Client: The target is a blue (type 1) copper domain-containing protein from Egicoccus halophilus.

Target sequence: MLVVLGILAAGTAGCSGTGATDAHVMMSGELRFEPTTMEIPAGGTVTWRNDGQRPHTVTAIDRERDATGAFDSGEIIGTGTFSHTFDTPGTYVYHCEFHGRSEMVGIIEVTP

Starting nanobody: EVQLQASGGGLVQPGGSLRLSCAASGIIIIADETSWYRQAPGKQREVVATIDVFGDTDYQDSVEGRFTISRDMAKNTVYLQMNSLKPEDTAVYFCNAKGFFDRDIEYWGQGTQVTVSS

Computed backbone of the complex, before any changes:
Amino acid sequence: MLVVLGILAAGTAGCSGTGATDAHVMMSGELRFEPTTMEIPAGGTVTWRNDGQRPHTVTAIDRERDATGAFDSGEIIGTGTFSHTFDTPGTYVYHCEFHGRSEMVGIIEVTP
Amino acid sequence: EVQLQASGGGLVQPGGSLRLSCAASGIIIIADETSWYRQAPGKQREVVATIDVFGDTDYQDSVEGRFTISRDMAKNTVYLQMNSLKPEDTAVYFCNAKGFFDRDIEYWGQGTQVTVSS
Repeated sequence: MLVVLGILAAGTAGCSGTGATDAHVMMSGELRFEPTTMEIPAGGTVTWRNDGQRPHTVTAIDRERDATGAFDSGEIIGTGTFSHTFDTPGTYVYHCEFHGRSEMVGIIEVTP
Repeated sequence: EVQLQASGGGLVQPGGSLRLSCAASGIIIIADETSWYRQAPGKQREVVATIDVFGDTDYQDSVEGRFTISRDMAKNTVYLQMNSLKPEDTAVYFCNAKGFFDRDIEYWGQGTQVTVSS
């Protein structure tokens, strides 16, 4: 039996090549985005997955903490997901509209 | 408990370069703003360079063009590249971060000594 395929598949996040990236963020019942910060290349896609304990949103915000409209999942319940592809380099700060005051905030750094 | 660790100081000759590092330990924090300060003996602590969560930077006039603040989000580390160092840059350098939700919440690191002398 070959365990090598499992190990190779487990080489998921850290050793990606260039080009499109499929990155994942968990939204937890501890009111956190995990990981809280992430760096991806332009053209990369991030998928947020709810762990089923609490409803959440993934809502881009500006310096005044107002929604920008750059992305907004709406309410994610149960084990629902939301994906967004980032084409433009820059820093994207986002929060959960329900739990922003509890520091449920994340950052996506999109590199050129 | 969050603590900042400043490192990278040392003794250099005038015209030399150093890179300081500020890394958070403990739990991960989101800082609205991270700054480098310096304090020379007998003087008040002064801000040298600042970078905010969106990557915008600001510099004290005396270091602009010579110092560059930058960050590595993957390492949760902020850097200060100091080029063309002068004797007046001699000081203890400290890093500071202000909390994203409440800027009155501040975190300080222990300082690192930079000495510029021939």

Consultant: All structures and binding changes here are computed, not measured.

Client: Numbering sequentially along each chain, what does arginine in place of the binder's Gly99 do?

Consultant: This CDR3 glycine has no stable target contact. The predicted effect is positive, and the variant becomes the parent. Arg99 forms a salt bridge with target Glu103, although binder Arg71 loses a hydrogen bond. Either charge pairing or a less flexible loop could explain the gain.

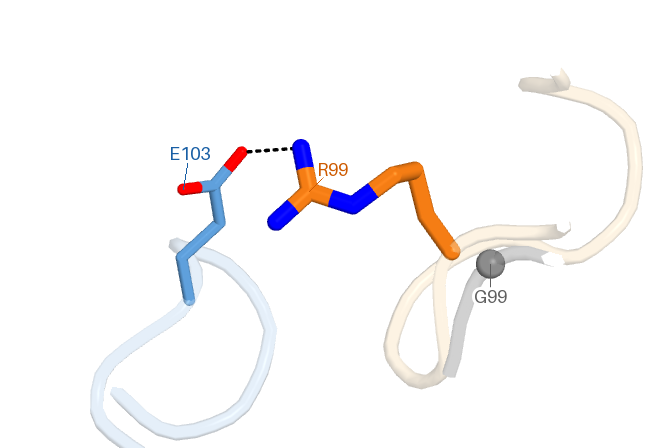
Arginine (orange) in place of Gly99 (gray), with target Glu103 (blue). Dashes in these pictures mark polar contacts in a single prediction; the description keeps to bonds found in a majority of the models.

Client: What about proline in place of Asp52, with tyrosines in place of Phe54 and Phe100?

Consultant: In CDR2, Asp52 pairs with target Arg63, and Phe54 lies against target Ile61, Asp62, Arg63 and Val93. In CDR3, Phe100 contacts target Ile61, Arg65 and Val105. Predicted binding is greatly reduced. No reliable pose emerges, so contacts cannot explain why.

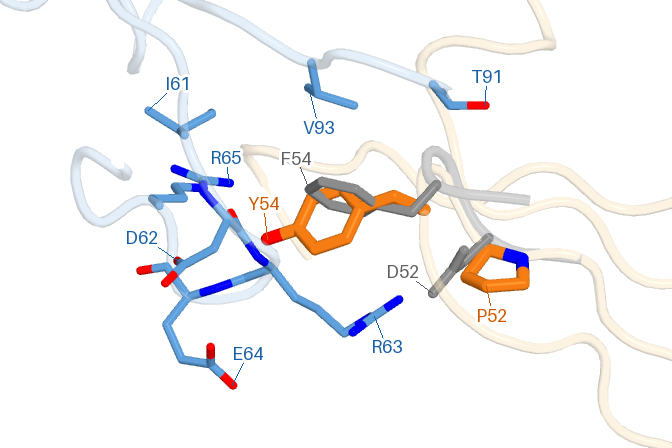
Tyr54 and Pro52 overlaid on the parent's pose, with target Ile61, Arg63 and Val93.

Client: And asparagine in place of Asp56?

Consultant: This CDR2 aspartate also forms a salt bridge with target Arg63. The replacement is predicted to be deleterious. Asparagine is similar in size but holds no lasting contact, suggesting that the negative charge matters.

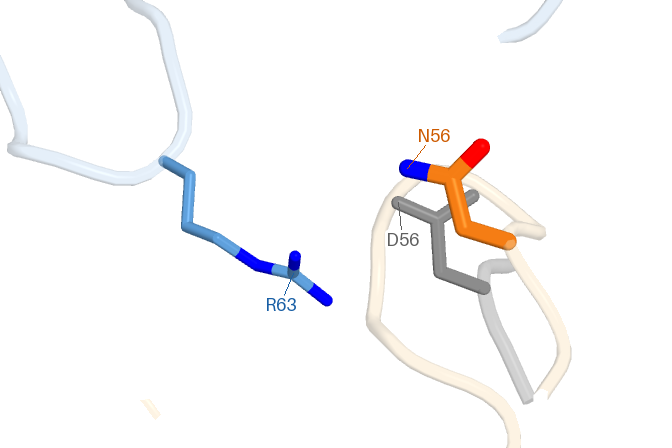
Asparagine in place of Asp56, with target Arg63.

Client: Tryptophan in place of Phe54?

Consultant: Phe54 covers target residues Ile61 to Arg63 and Val93. Predicted binding is essentially unchanged, so the parent stays. Tryptophan meets the same residues, and its larger ring apparently adds little.

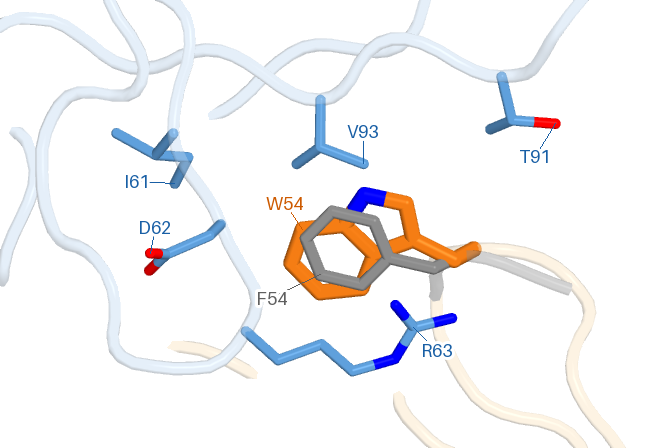
Tryptophan in place of Phe54, with target Ile61, Arg63 and Val93.

Client: Methionine in place of Gly26, leucine in place of Ile30 and tyrosine in place of Phe101?

Consultant: In CDR1, Gly26 has no stable contact and Ile30 touches target Thr37. In CDR3, Phe101 contacts target Arg65, Arg101 and Glu103. This is a predicted gain, and all three carry forward. Leu30 reaches target Thr36, Val105 and Ile107, Tyr101 hydrogen-bonds to target His95, and binder Asp32 now pairs with target Arg65. Both packing and polar bonds may contribute.

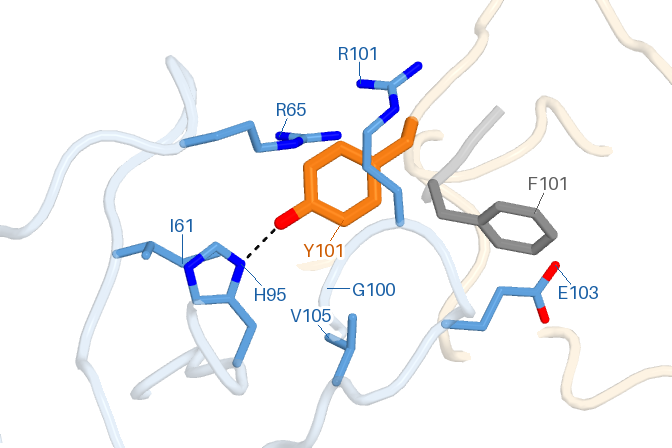
Tyrosine in place of Phe101, with target Arg65, His95 and Arg101.

Client: Isoleucine in place of Ala31, asparagine in place of Asp32 and aspartate in place of Glu33?

Consultant: Of these CDR1 residues, only Asp32 engages the target, at Arg65. The variant is expected to be a stronger binder and becomes the parent. The pose shifts: Ile31 takes over target Thr36, Val105 and Ile107, Leu30 moves to target Thr37, and Asn32 only grazes target Glu103. Covering that largely hydrophobic patch with Ile31 may outweigh the lost salt bridge, though no replacement is isolated.

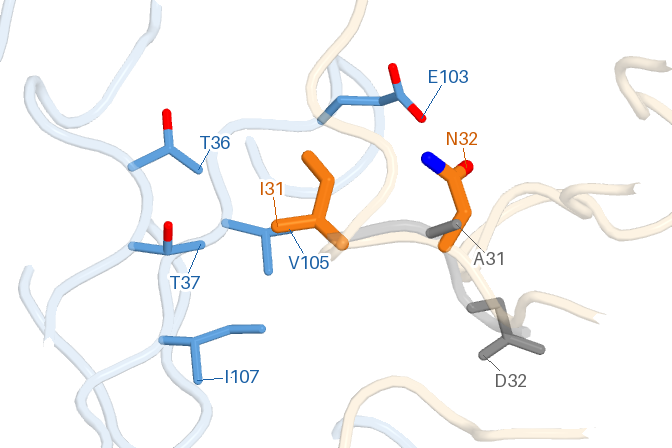
Ile31 and Asn32, with the old binder overlaid on the new pose, and target Thr36, Val105 and Ile107.

Client: What does proline in place of Asp52 do alone?

Consultant: Asp52 still pairs with target Arg63. The predicted effect is strongly negative. Proline makes no stable contact, the pose shifts, and binder Val53 and Phe54 lose some packing. The missing charge and a constrained backbone may both contribute.

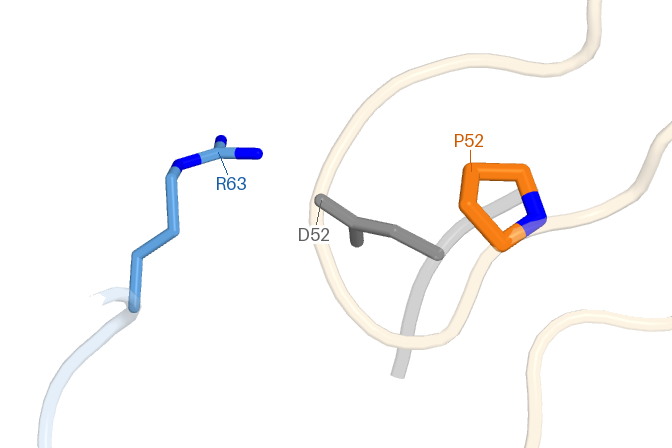
Proline in place of Asp52, with target Arg63.

Client: Methionine in place of Ile28, valine in place of Leu30 and aspartate in place of Phe100?

Consultant: Ile28 and Leu30 touch target Thr36 and Thr37 respectively, while Phe100 rests on target Ile61, Arg63 and Arg65. The predicted loss is large. Met28 keeps its contact, Val30 scarcely reaches the target, and Asp100 forms a salt bridge with target Arg65 that seemingly cannot offset the lost packing.

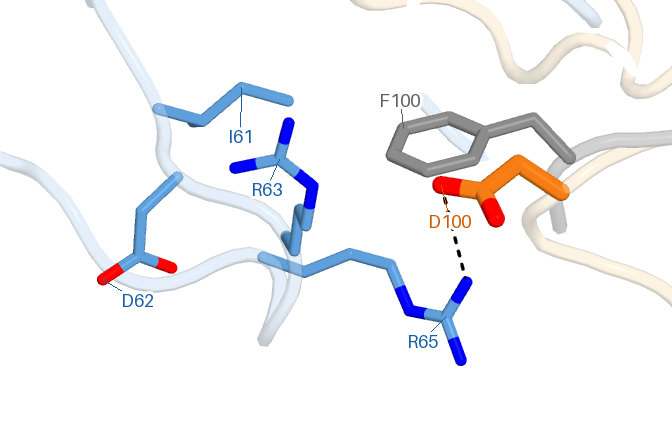
Aspartate in place of Phe100, with target Ile61, Arg63 and Arg65.

Client: Proline in place of Arg99?

Consultant: Arg99 pairs with target Glu103. The replacement is predicted to be neutral, and the parent keeps arginine. Proline only brushes that glutamate, but the backbones of binder Phe100 and Tyr101 now hydrogen-bond to it. Loop shape may therefore serve as well as the salt bridge.

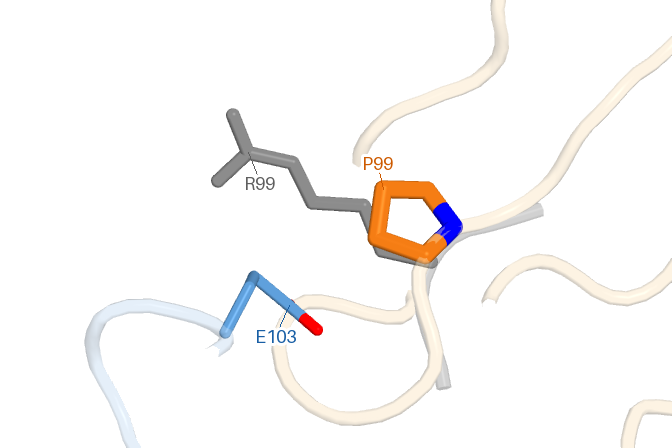
Proline in place of Arg99, with target Glu103.

Client: Asparagine in place of Asp52, tryptophan in place of Phe54 and serine in place of Phe100?

Consultant: All three parent residues contact target Arg63. Predicted binding is sharply reduced, with no dependable pose to interpret. Tryptophan alone is tolerated in an earlier parent, so suspicion falls on the other two replacements.

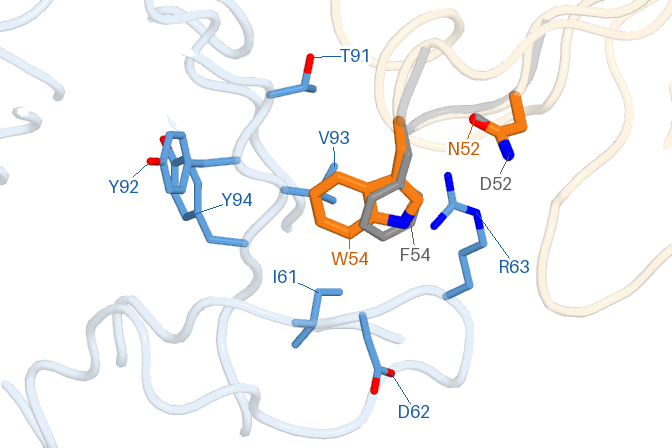
Trp54 and Asn52 overlaid on the parent's pose, with target Ile61, Arg63 and Val93.

Client: Arginine in place of Phe54, histidine in place of Asp56 and methionine in place of Phe100?

Consultant: Both rings lie against target Ile61 and Arg63, and Asp56 pairs with the latter. This is expected to be a much weaker binder. Its pose is uncertain, but adding positive charge and removing an acid near target Arg63 is plausibly costly.

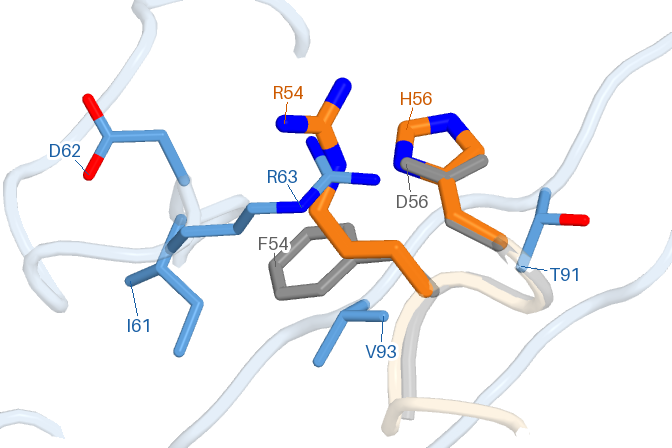
Arg54 and His56 overlaid on the parent's pose, with target Asp62, Arg63 and Val93.

Client: Arginine in place of Ile31, leucine in place of Phe54 and alanine in place of Asp56?

Consultant: Ile31 covers target Thr36, Val105 and Ile107, while the others meet target Arg63. The combination is predicted to be highly deleterious. Without a trustworthy pose, I can only suspect the charge on a hydrophobic patch and the loss of a ring and an acid.

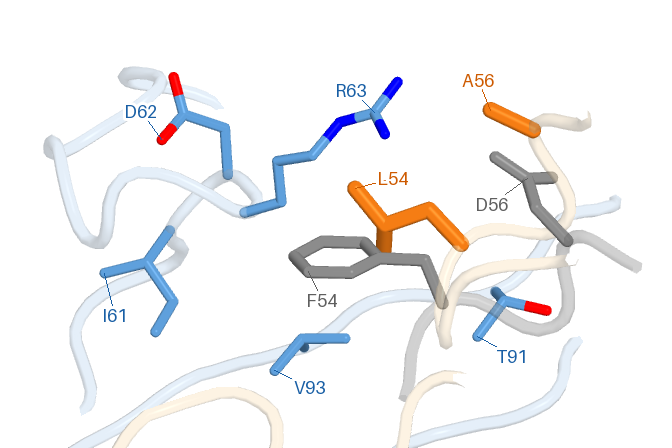
Leu54 and Ala56, with target Ile61, Arg63 and Val93.

Client: Serine in place of Ile27, glutamine in place of Asp52 and valine in place of Phe54?

Consultant: Ile27 in CDR1 has no stable contact, whereas Asp52 and Phe54 both engage target Arg63. A large predicted loss follows. Gln52 hydrogen-bonds to that arginine and Val54 touches nothing else. Both CDR2 salt bridges disappear, which probably compounds the reduced packing.

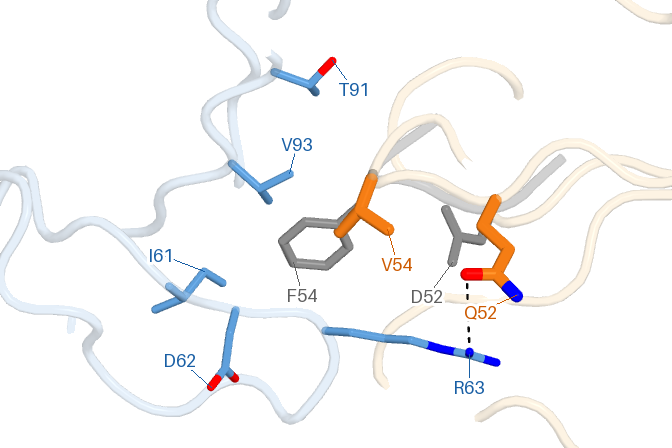
Val54 and Gln52, with target Ile61, Arg63 and Val93.

Client: Proline in place of Tyr101?

Consultant: Tyr101 nestles among target Arg65, Gly100, Arg101 and Val105 and hydrogen-bonds to target His95. Predicted binding is reduced. Proline touches only target Arg65, and binder Phe100 loses its backbone bond to that residue, so the cost likely involves both packing and loop geometry.

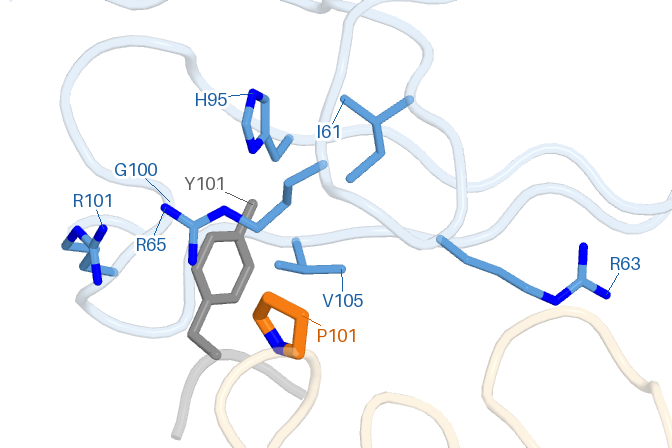
Proline in place of Tyr101, with target Arg65, His95 and Val105.

Client: Glycine in place of Arg99, leucine in place of Phe100 and proline in place of Tyr101?

Consultant: This stretch's target contacts include Ile61, Arg65, His95 and Glu103. The predicted effect is strongly negative. In a shifted pose, Gly99 loses contact, Leu100 meets target Arg65 and Glu103, and Pro101 hardly engages. The loss exceeds that for Pro101 alone, suggesting the other replacements add harm.

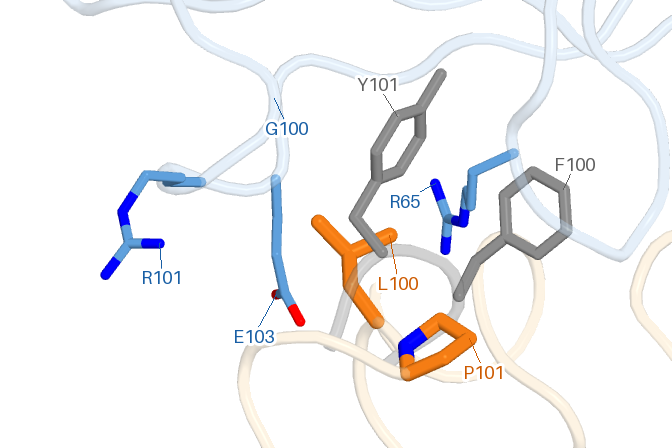
Pro101 and Leu100, with the old binder overlaid on the new pose, and target Arg65 and Glu103.

Client: Isoleucine in place of Val53, glycine in place of Arg99 and phenylalanine in place of Tyr101?

Consultant: Val53 in CDR2 sits on target Val93 and Ile107, while Arg99 and Tyr101 bond to target Glu103 and His95 respectively. This is expected to be a weaker binder. Ile53 keeps valine's contacts, but both CDR3 bonds vanish and binder Phe100 loses contacts, pointing toward CDR3 as the cause.

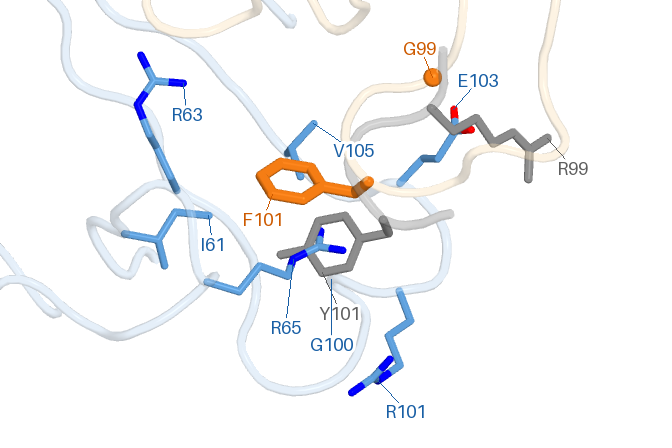
Phe101 and Gly99, with target Arg65, Glu103 and Val105.

Client: Phenylalanine in place of Leu30, isoleucine in place of Val53 and glutamate in place of Asp56?

Consultant: On the target, Leu30 touches Thr37, Val53 touches Val93 and Ile107, and Asp56 pairs with Arg63. The predicted effect is negative. Those contacts persist, but binder Ile31 leaves target Ile107, and framework Met73 loses its backbone bond to target Thr37. The extra bulk may displace neighbours.

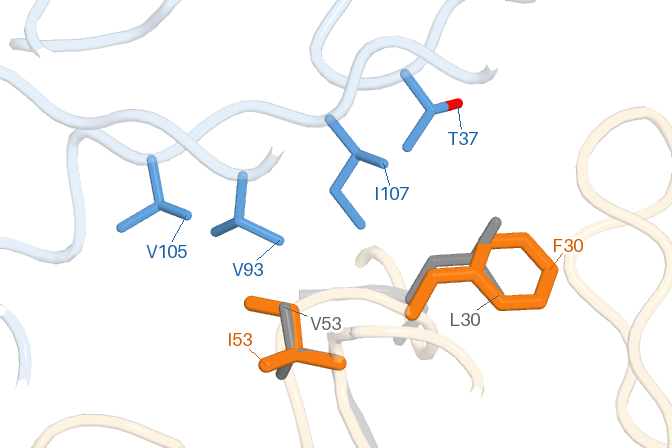
Ile53 and Phe30, with target Thr37, Val93 and Ile107.

Client: Isoleucine in place of Leu30, glycine in place of Arg99 and phenylalanine in place of Tyr101?

Consultant: Their target partners include Thr37, Glu103 and His95, respectively. Predicted binding is greatly reduced. Ile30 keeps its contact and Phe101 still touches target His95, but the hydrogen bond and salt bridge are gone. That probably matters, though the contacts don't explain why this fares worse than the other Gly99 and Phe101 variant.

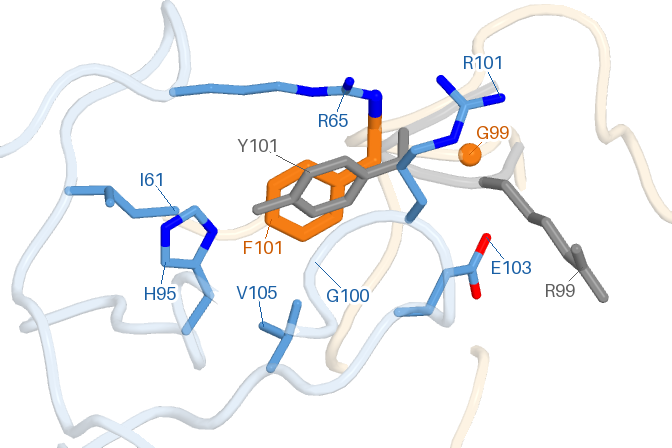
Phe101 and Gly99, with target His95, Glu103 and Val105.

Client: Tyrosines in place of Leu30 and Phe54, with leucine in place of Asp52?

Consultant: Leu30 meets target Thr37, while Asp52 and Phe54 share target Arg63. The predicted loss is large. Tyr30 adds target Ile107 and Tyr54 hydrogen-bonds to the target backbone at Ile61 and Asp62, but Leu52 only skims the arginine. The missing salt bridge is a likely contributor.

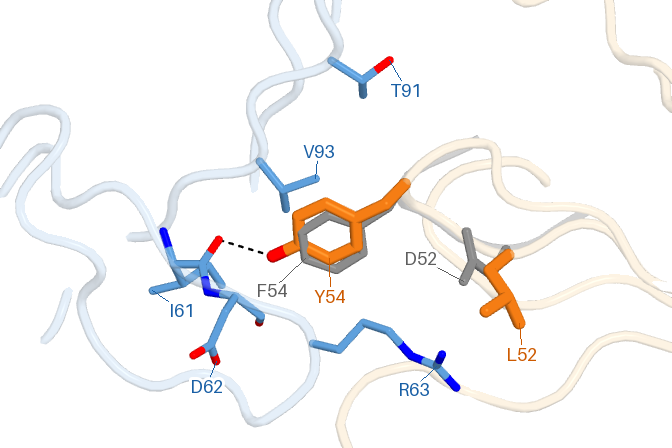
Tyr54 and Leu52, with target Ile61, Asp62 and Arg63.

Client: Which design comes out best?

Consultant: The parent carrying Met26, Leu30, Ile31, Asn32, Asp33, Arg99 and Tyr101. Its interface is confidently modelled, and predicted binding is greatly improved over the start.

Final sequence: EVQLQASGGGLVQPGGSLRLSCAASMIIILINDTSWYRQAPGKQREVVATIDVFGDTDYQDSVEGRFTISRDMAKNTVYLQMNSLKPEDTAVYFCNAKRFYDRDIEYWGQGTQVTVSS

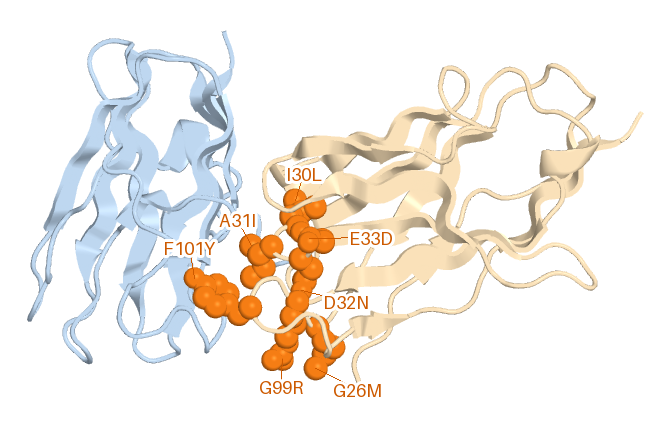
The final complex, with the target pale blue, the binder pale orange and changed side chains as orange spheres.

Client: So what does this target want from a binder?

Consultant: The predictions favor aspartates at binder positions 52 and 56 around target Arg63, flanked by aromatic rings: phenylalanine or tryptophan at 54 and phenylalanine at 100. They favor aliphatic Ile31 and Val53 over the target's hydrophobic Val93, Val105 and Ile107, with Ile28, Leu30 and Met73 along target Thr36 and Thr37. In CDR3, they favor Tyr101 reaching target His95, and arginine or proline at 99 near target Glu103.

They disfavor removing either CDR2 acid, proline at 52 or 101, glycine at 99, nonaromatic residues at 54 or 100, and enlarging several contact residues together. The preferences at 30, 31, 53 and 100, and the need for a ring at 54, are less certain because they rest on combined replacements.